Notes on a minibinder against a DUF4268 domain-containing protein

The target is a DUF4268 domain-containing protein from Chloroflexota.

Target sequence: MRCSEFMRALPDTVERYLPPERRHLHHRVWTFGCQLYEENPRLHYEIVRTSLRFGDRLELGLHFESRSPRVNQALLAFFQAHLVEIKATLGPGFEAEPWDRGWTKVYETVPLEPYNRDFLERVGRRMAEIIIVLHPMFITACQSL

Starting binder sequence: MMTRRERRREAERRLEFLRDRILNGTVTEEETEELQRAFDGFRDLQWLWMELSDRAAEAARRR

Modelled complex:
């Protein structure tokens, strides 16, 4: 399938691997990415194709792209304080760091594979695992703002 | 080599050149990949691209 078809299929695929209490996320899809979010679309989970210039990988993560750099940094600091636990649970490839224009993120990258049903299921399942682990932490971090 | 500022201006020009084709849903897969490469490191331009794509999808549903 094409990248755009893959990204359009991701919201439903992720949702099938989520517990019922997490099956209320809104989504936004474009040609090379997919976002899932609860309330604020600027604080969202994302699957996105990395630039071919920087290699053939997908990024899977939780992005803090609010208009307040203070909020973005506070969220980052919370996840950085728990990064050892995150790596132990989700794998050593997870990072929590500043990004661009005062935005921050908690993410991993995986090798890009042919856009087929098997890869779609694996990426969808992995994003669901990420949401299951990170979302309770995200709720706690937001209450501490 | 191109500086970050020069790369940004080029990305902005590409987005403007393709704007109508994005809105009409006639942008090609090759043009989409070129935009993805051009927007690397310019997340605010990626947000503009996503917003245009949303408007194109909404317009298509109304037709």
């Amino acid at each position: 399938m094409r990248c755009s078809e893959f990204m359009r299929a991701l919201p439903d695929t992720v949702e099938r691997y989520l517990p019922p209490e997490r099956r209320h996320l809104h989504h936004r899809v474009w040609t090379f990415g997919c976002q899932l979010y609860e309330e604020n679309p600027r604080l969202h989970y994302e699957i996105v194709r990395t630039s071919l210039r920087f290699g053939d990988r997908l990024e899977l993560g939780l992005h803090f792209e609010s208009r307040s750099p203070r909020v973005n940094q506070a969220l980052l600091a919370f996840f950085q304080a728990h990064l050892v636990e995150i790596k132990a649970t989700l794998g050593p490839g997870f990072e929590a760091e500043p990004w661009d224009r005062g935005w921050t993120k908690v993410y991993e990258t995986v090798p890009l594979e042919p856009y087929n049903r098997d890869f779609l299921e694996r990426v969808g399942r992995r994003m669901a695992e990420i949401i299951i682990v990170l979302h309770p932490m995200f709720i706690t971090a937001c209450q501490s703002l | 080599m191109m500086t970050r500022r020069e790369r940004r201006r080029e990305a902005e020009r590409r987005l403007e050149f393709l704007r109508d084709r994005i809105l009409n849903g006639t942008v090609t897969e090759e043009e989409t990949e070129e935009l993805q490469r051009a927007f690397d490191g310019f997340r605010d331009l990626q947000w503009l691209w996503m917003e245009l794509s949303d408007r194109a999808a909404e317009a298509a549903r109304r037709r």

All structures and binding effects described here are computed, and none has been measured.

Round 1. The pair R8Q and R43Q is predicted to impair binding to the target. In the reference, for now the starting design, binder R43 on helix 3 forms salt bridges with target E46 and E65 and lies against E65, W99 and W103. Binder R8 on helix 1 sits near the like charge of target R101. The variant cannot be placed reliably. Losing the charge at 43 is the likelier cause, although this round does not separate the replacements. The reference stays.

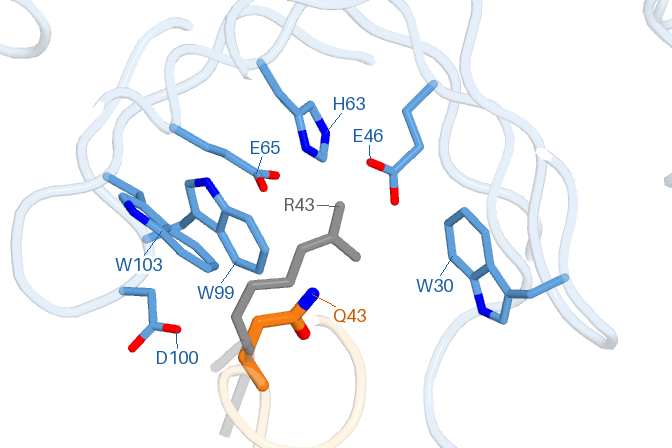
R43Q near target E46, E65, W99 and W103, with the old side chain gray, the new one orange and target residues blue. Here and below, any dashes link polar atoms that lie close in one sampled model; the text follows the consensus of the predictions, so the two can differ.

Round 2. Our model suggests that D40L with D54T leaves recognition of the target about the same. Binder D40, in the loop between helices 2 and 3, touches target S51 and pairs with R53, whereas leucine rests on target L52. On helix 3, threonine gives up the salt bridge from binder D54 to target R28 and only grazes that residue. Binder R7 is also no longer near the like charge of target R53, so gains and losses may cancel. Neither replacement is kept.

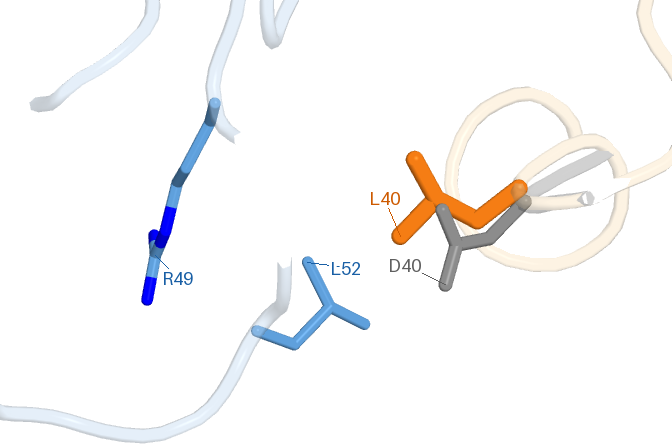
D40L near target R49 and L52, with the old binder laid onto the new pose.

Round 3. For this binder, E29R is expected to hinder binding. Binder E29 on helix 2 makes only glancing contact with target R2, and the arginine variant has no dependable binding pose. Putting a positive charge beside a target arginine may cause repulsion even where direct contact is slight. E29 stays.

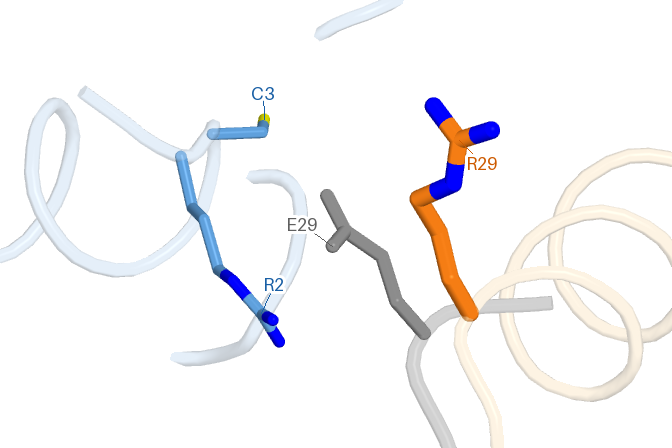
E29R near target R2 and C3.

Round 4. Judged against the reference, the R43W variant's predicted hold on the target is looser. Tryptophan could in principle stack with target W99 and W103, but it cannot replace the arginine's salt bridges to target E46 and E65. No well-defined complex emerges, which suggests that a large, flat side chain is not enough here. R43 stays.

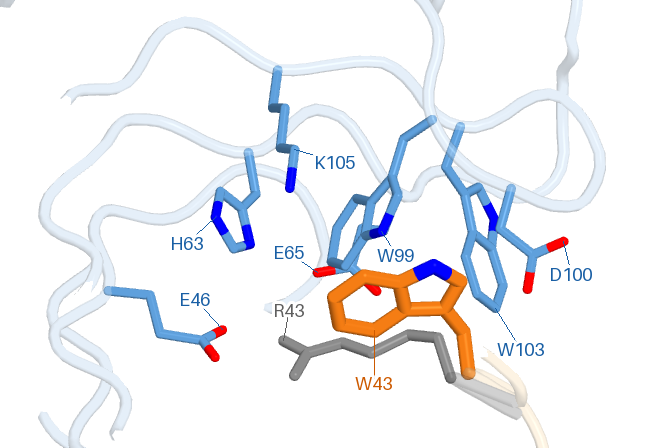
R43W laid onto the earlier design's pose, near target E46, E65, W99 and W103.

Round 5. R43P is worth a look, because it is computed to impair binding. The binder's placement is again uncertain. Proline has neither the charge to pair with target E46 and E65 nor the arginine's reach toward W99 and W103, and it may also distort helix 3. What glutamine, tryptophan and proline share is the missing positive charge, making that the simplest explanation. The reference is unchanged.

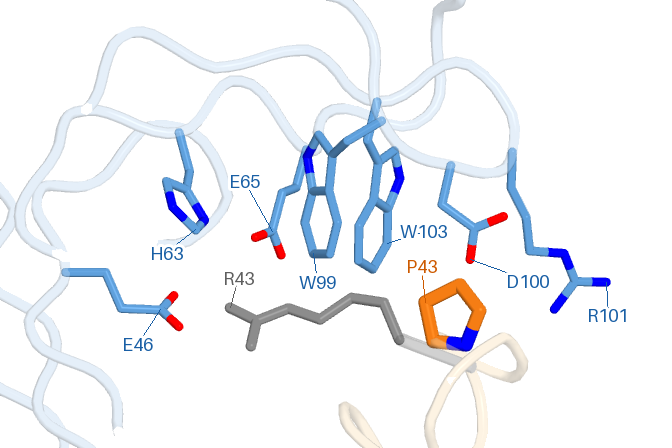
R43P near target E46, E65, W99 and W103.

Round 6. Our model suggests that D54I has little effect on recognition of the target. The salt bridge from binder D54 to target R28 gives way to isoleucine packing against the same residue. Arginine has a hydrocarbon stem as well as a charged tip, so one kind of contact may stand in for the other, or the bridge may simply contribute little. D54 stays.

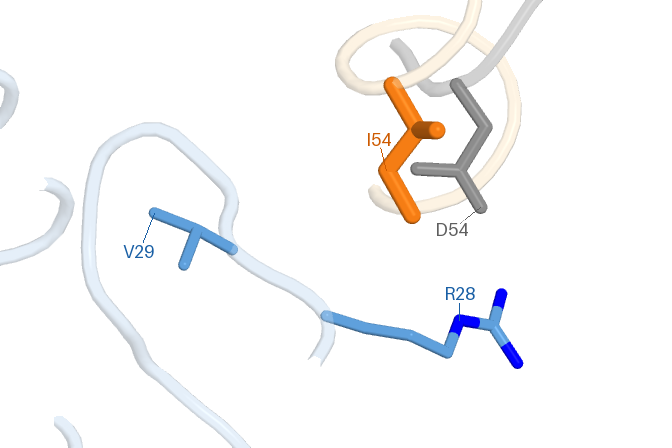
D54I near target R28 and V29.

Round 7. For this binder, Q36E is predicted to help binding greatly. Binder Q36 on helix 2 lies against target F32 and hydrogen bonds to the backbone of target R49. Glutamate keeps the F32 contact, adds target W30, and hydrogen bonds instead to both the backbone and the side chain of target T31. Nearby, binder E33 gains a salt bridge with target R2 and contact with T31. A carboxylate is a strong hydrogen bond acceptor through both oxygens, which plausibly anchors helix 2 on this target loop. The variant becomes the reference.

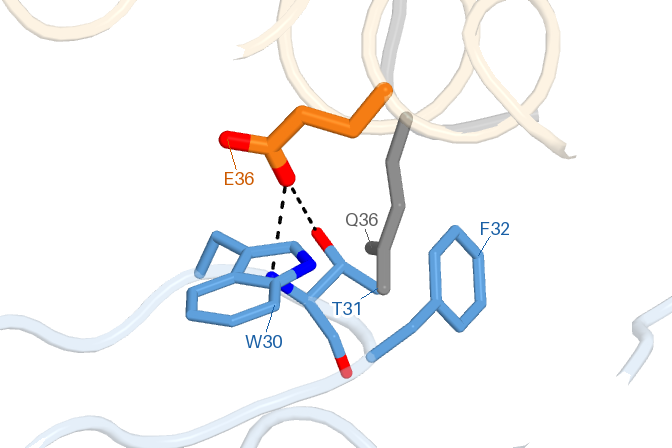
Q36E near target W30, T31 and F32, with the old binder laid onto the new pose.

Round 8. With D44L and M50Q, the modelled hold on the target is far looser than that of the reference. Both positions are on helix 3, where binder D44 touches and forms a salt bridge with target R101, and binder M50 lies across target R28 and W30. The variant finds no convincing pose. Leucine cannot pair with a charge and glutamine is a more polar partner for tryptophan, so either or both could be responsible. Both are dropped.

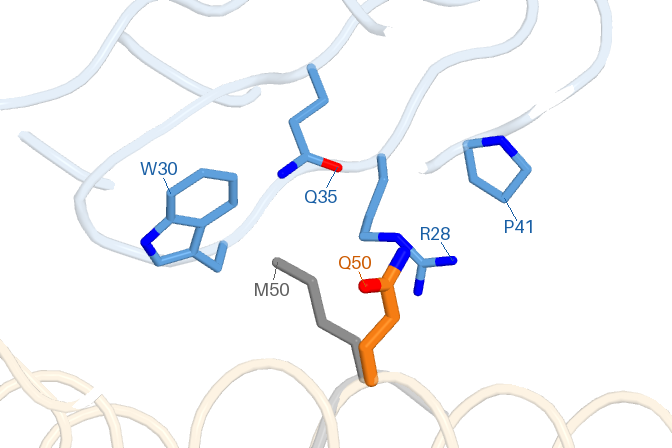
M50Q laid onto the earlier design's pose, near target R28, W30, Q35 and P41.

Round 9. The pair E51Q and D54K is worth a look, because it is predicted to impair binding severely. On helix 3 of the reference, E51 forms salt bridges with target R42 and R67, and D54 pairs with target R28. The variant, whose position on the target is unresolved, removes both acids and adds a positive charge facing these arginines. Uncharged residues are tolerated at 54 in earlier rounds, so repulsion of the lysine and loss of the E51 bridges are the likelier causes, though they cannot be told apart. The reference stays.

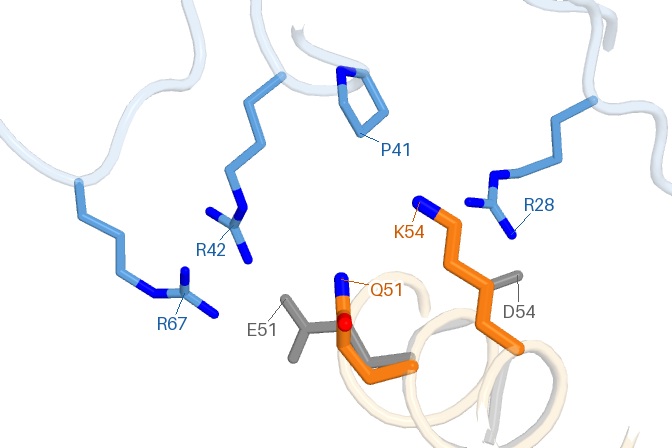
D54K and E51Q laid onto the earlier design's pose, near target R28, R42 and R67.

Round 10. Our model suggests that Q46L with S53Q enhances recognition of the target. Binder position 46 on helix 3 rests on target W30 before and after, and nonpolar leucine may suit the indole ring better. Further along the helix, S53 has no consistent target contact, while glutamine just brushes target R28. Elsewhere, binder R43 regains packing against target E65, and binder E33 loses its bridge to target R2. The contacts point toward the leucine, but neither replacement is tested alone. Both enter the reference.

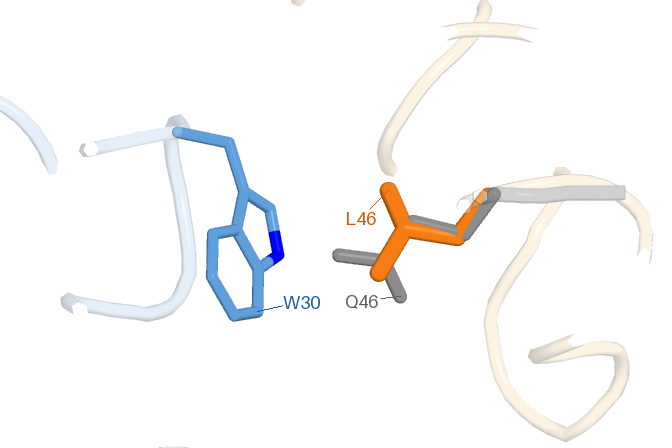
Q46L beside target W30.

Round 11. For this binder, W47L is computed to hinder binding. Binder W47 on helix 3 fits against target R42, H44, E65 and W103 and hydrogen bonds to E65. Leucine keeps only the W103 contact, presumably because it is smaller and its side chain has no hydrogen bond donor. Binder E33 recovers its bridge to target R2 and binder M50 reaches target Q35, but these apparently do not compensate. W47 stays.

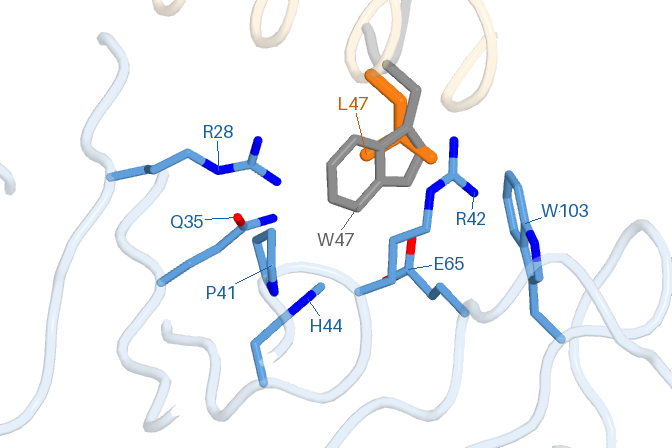
W47L near target R42, H44, E65 and W103.

Round 12. Judged against the reference, the D40Q variant's expected hold on the target is looser. Binder D40 by now touches target L52 and hydrogen bonds to its backbone. Glutamine lies against target F32 instead, while binder R7 loses contact with target R53 and binder E33 pairs with target R2. Losing the L52 contact may be the cost. That would fit round 2, where leucine touches L52 and is tolerated, although in a different background and alongside another replacement. D40 stays.

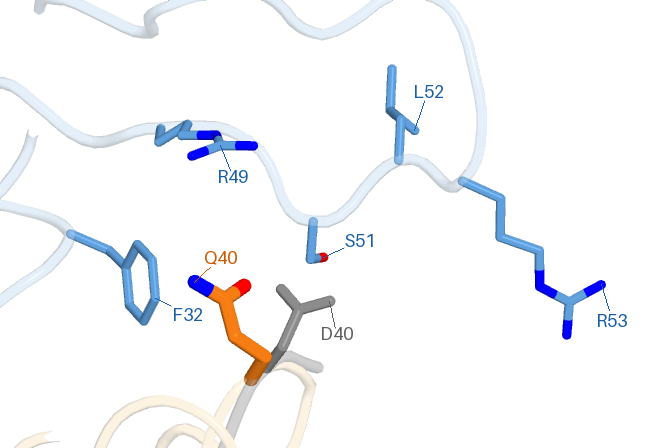
D40Q near target F32, S51, L52 and R53.

Round 13. R43L with D44G is predicted to impair binding sharply. These replacements remove the side chains that bridge from binder position 43 to target E46 and E65, and from 44 to target R101. No trustworthy pose remains. Glycine may also destabilize this early part of helix 3. The result agrees with the other rounds at 43, but the share due to 44 is unknown. Neither is kept.

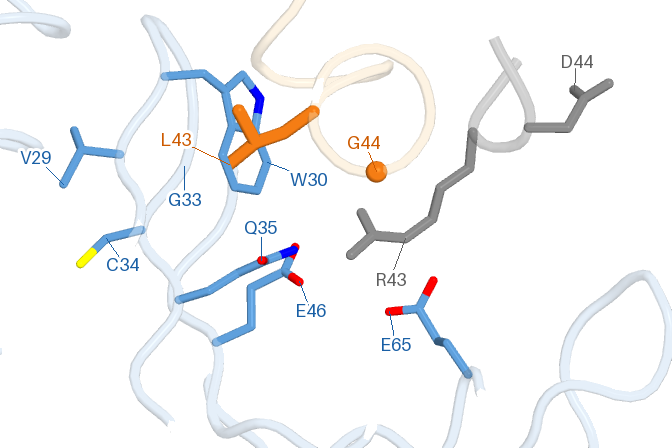
R43L and D44G laid onto the earlier design's pose, with target W30, Q35, E46 and E65.

Round 14. Our model suggests that R37F does not appreciably affect recognition of the target. Binder R37 on helix 2 leans on target F32 and L52. Phenylalanine keeps those contacts and adds target R53, with no evident benefit. The position seems to supply packing surface, which either an arginine stem or an aromatic ring can offer. R37 stays.

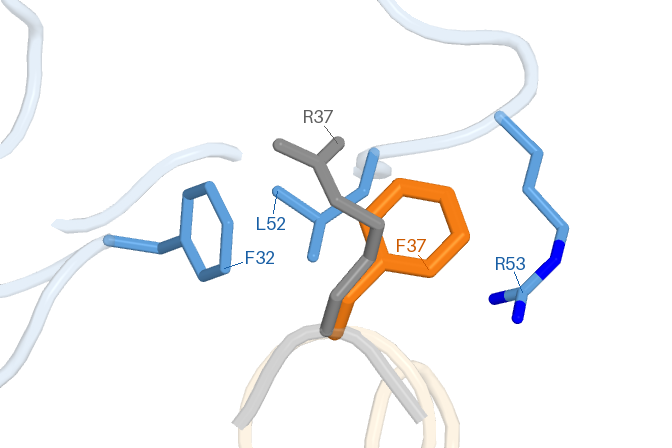
R37F near target F32, L52 and R53.

Round 15. For this binder, E36M with D40P is expected to hinder binding greatly. Methionine cannot reproduce the hydrogen bonds from binder E36 to target T31. Proline removes the aspartate that meets target L52 and also constrains the binder's loop. The variant cannot be positioned with confidence, and either loss may contribute. The reference is unchanged.

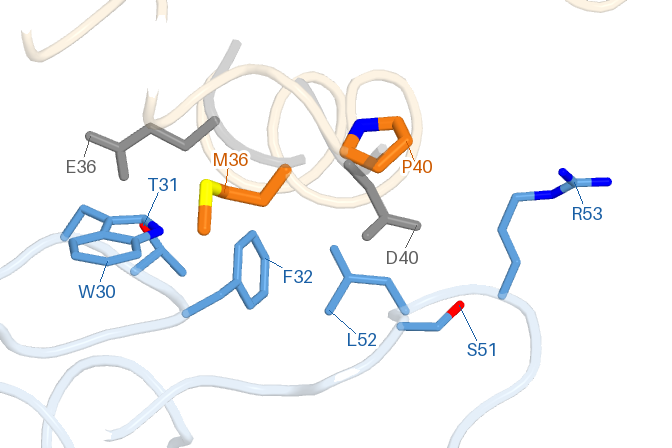
E36M and D40P laid onto the earlier design's pose, near target W30, T31, F32 and L52.

Round 16. Judged against the reference, the M50F variant's predicted hold on the target is firmer. Binder position 50 lies against target R28 and W30 with either side chain, so the contact partners alone do not explain the gain. A rigid aromatic ring may fit the flat indole and guanidinium groups better than flexible methionine does. M50F joins the reference.

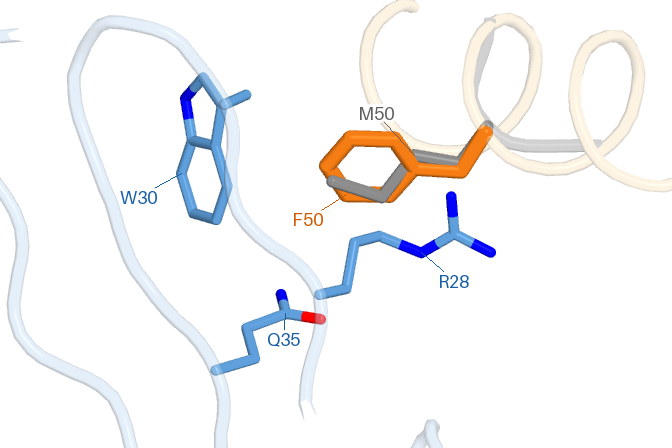
M50F near target R28, W30 and Q35.

Round 17. M1G is computed to leave binding about where it is. Binder position 1 is in the loop at the N-terminus, and neither methionine nor glycine makes a lasting contact with the target, which probably explains the indifference. M1 stays.

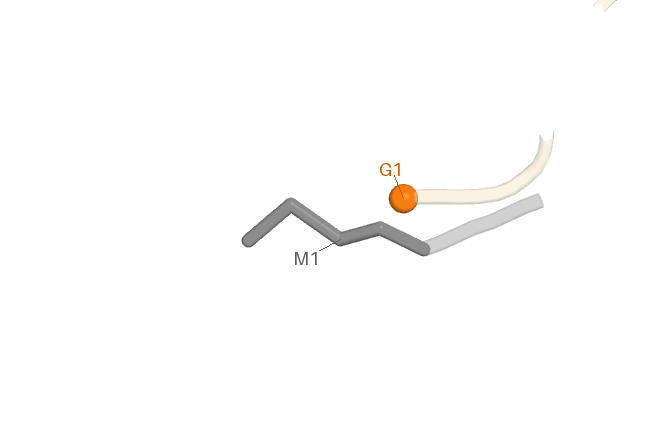
M1G, with no target residue close enough to be drawn.

The best design overall carries Q36E, Q46L, S53Q and M50F, and is predicted to bind far better than the starting design, with a confidently modelled interface.

Final binder sequence: MMTRRERRREAERRLEFLRDRILNGTVTEEETEELERAFDGFRDLLWLWFELQDRAAEAARRR

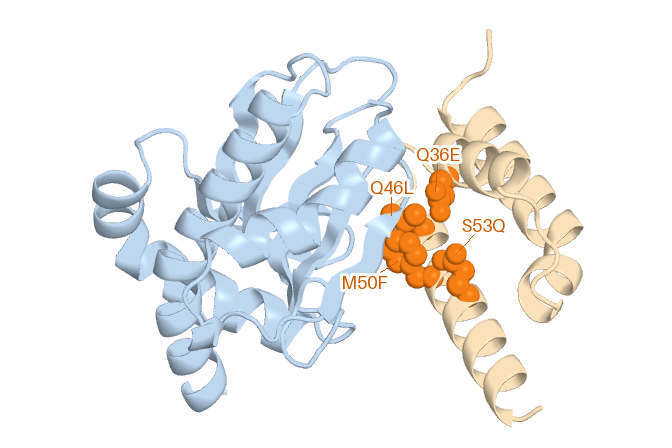
The whole final complex, with the target pale blue, the binder pale orange and the side chains that differ from the start as orange spheres.

Against this target, the predictions favor an arginine at binder position 43, pairing with target E46 and E65 beside W99 and W103, and a tryptophan at 47 that both packs and hydrogen bonds to target E65. They favor glutamate at binder position 36 to accept hydrogen bonds from target T31, and aspartate at 40 against target L52. Around target W30 they lean toward nonpolar binder side chains: phenylalanine at 50 and probably leucine at 46, which is tested only with glutamine at 53. Acids at binder positions 44 and 51 complement target R101, R42 and R67 and appear worth keeping, though the evidence comes from paired replacements.

Binder positions 1, 37 and 54 tolerate the uncharged replacements tried. The predictions disfavor removing the charge at 43, shrinking 47 to leucine, putting glutamine at 40, and adding positive charge opposite target arginines, as at 29 and possibly 54.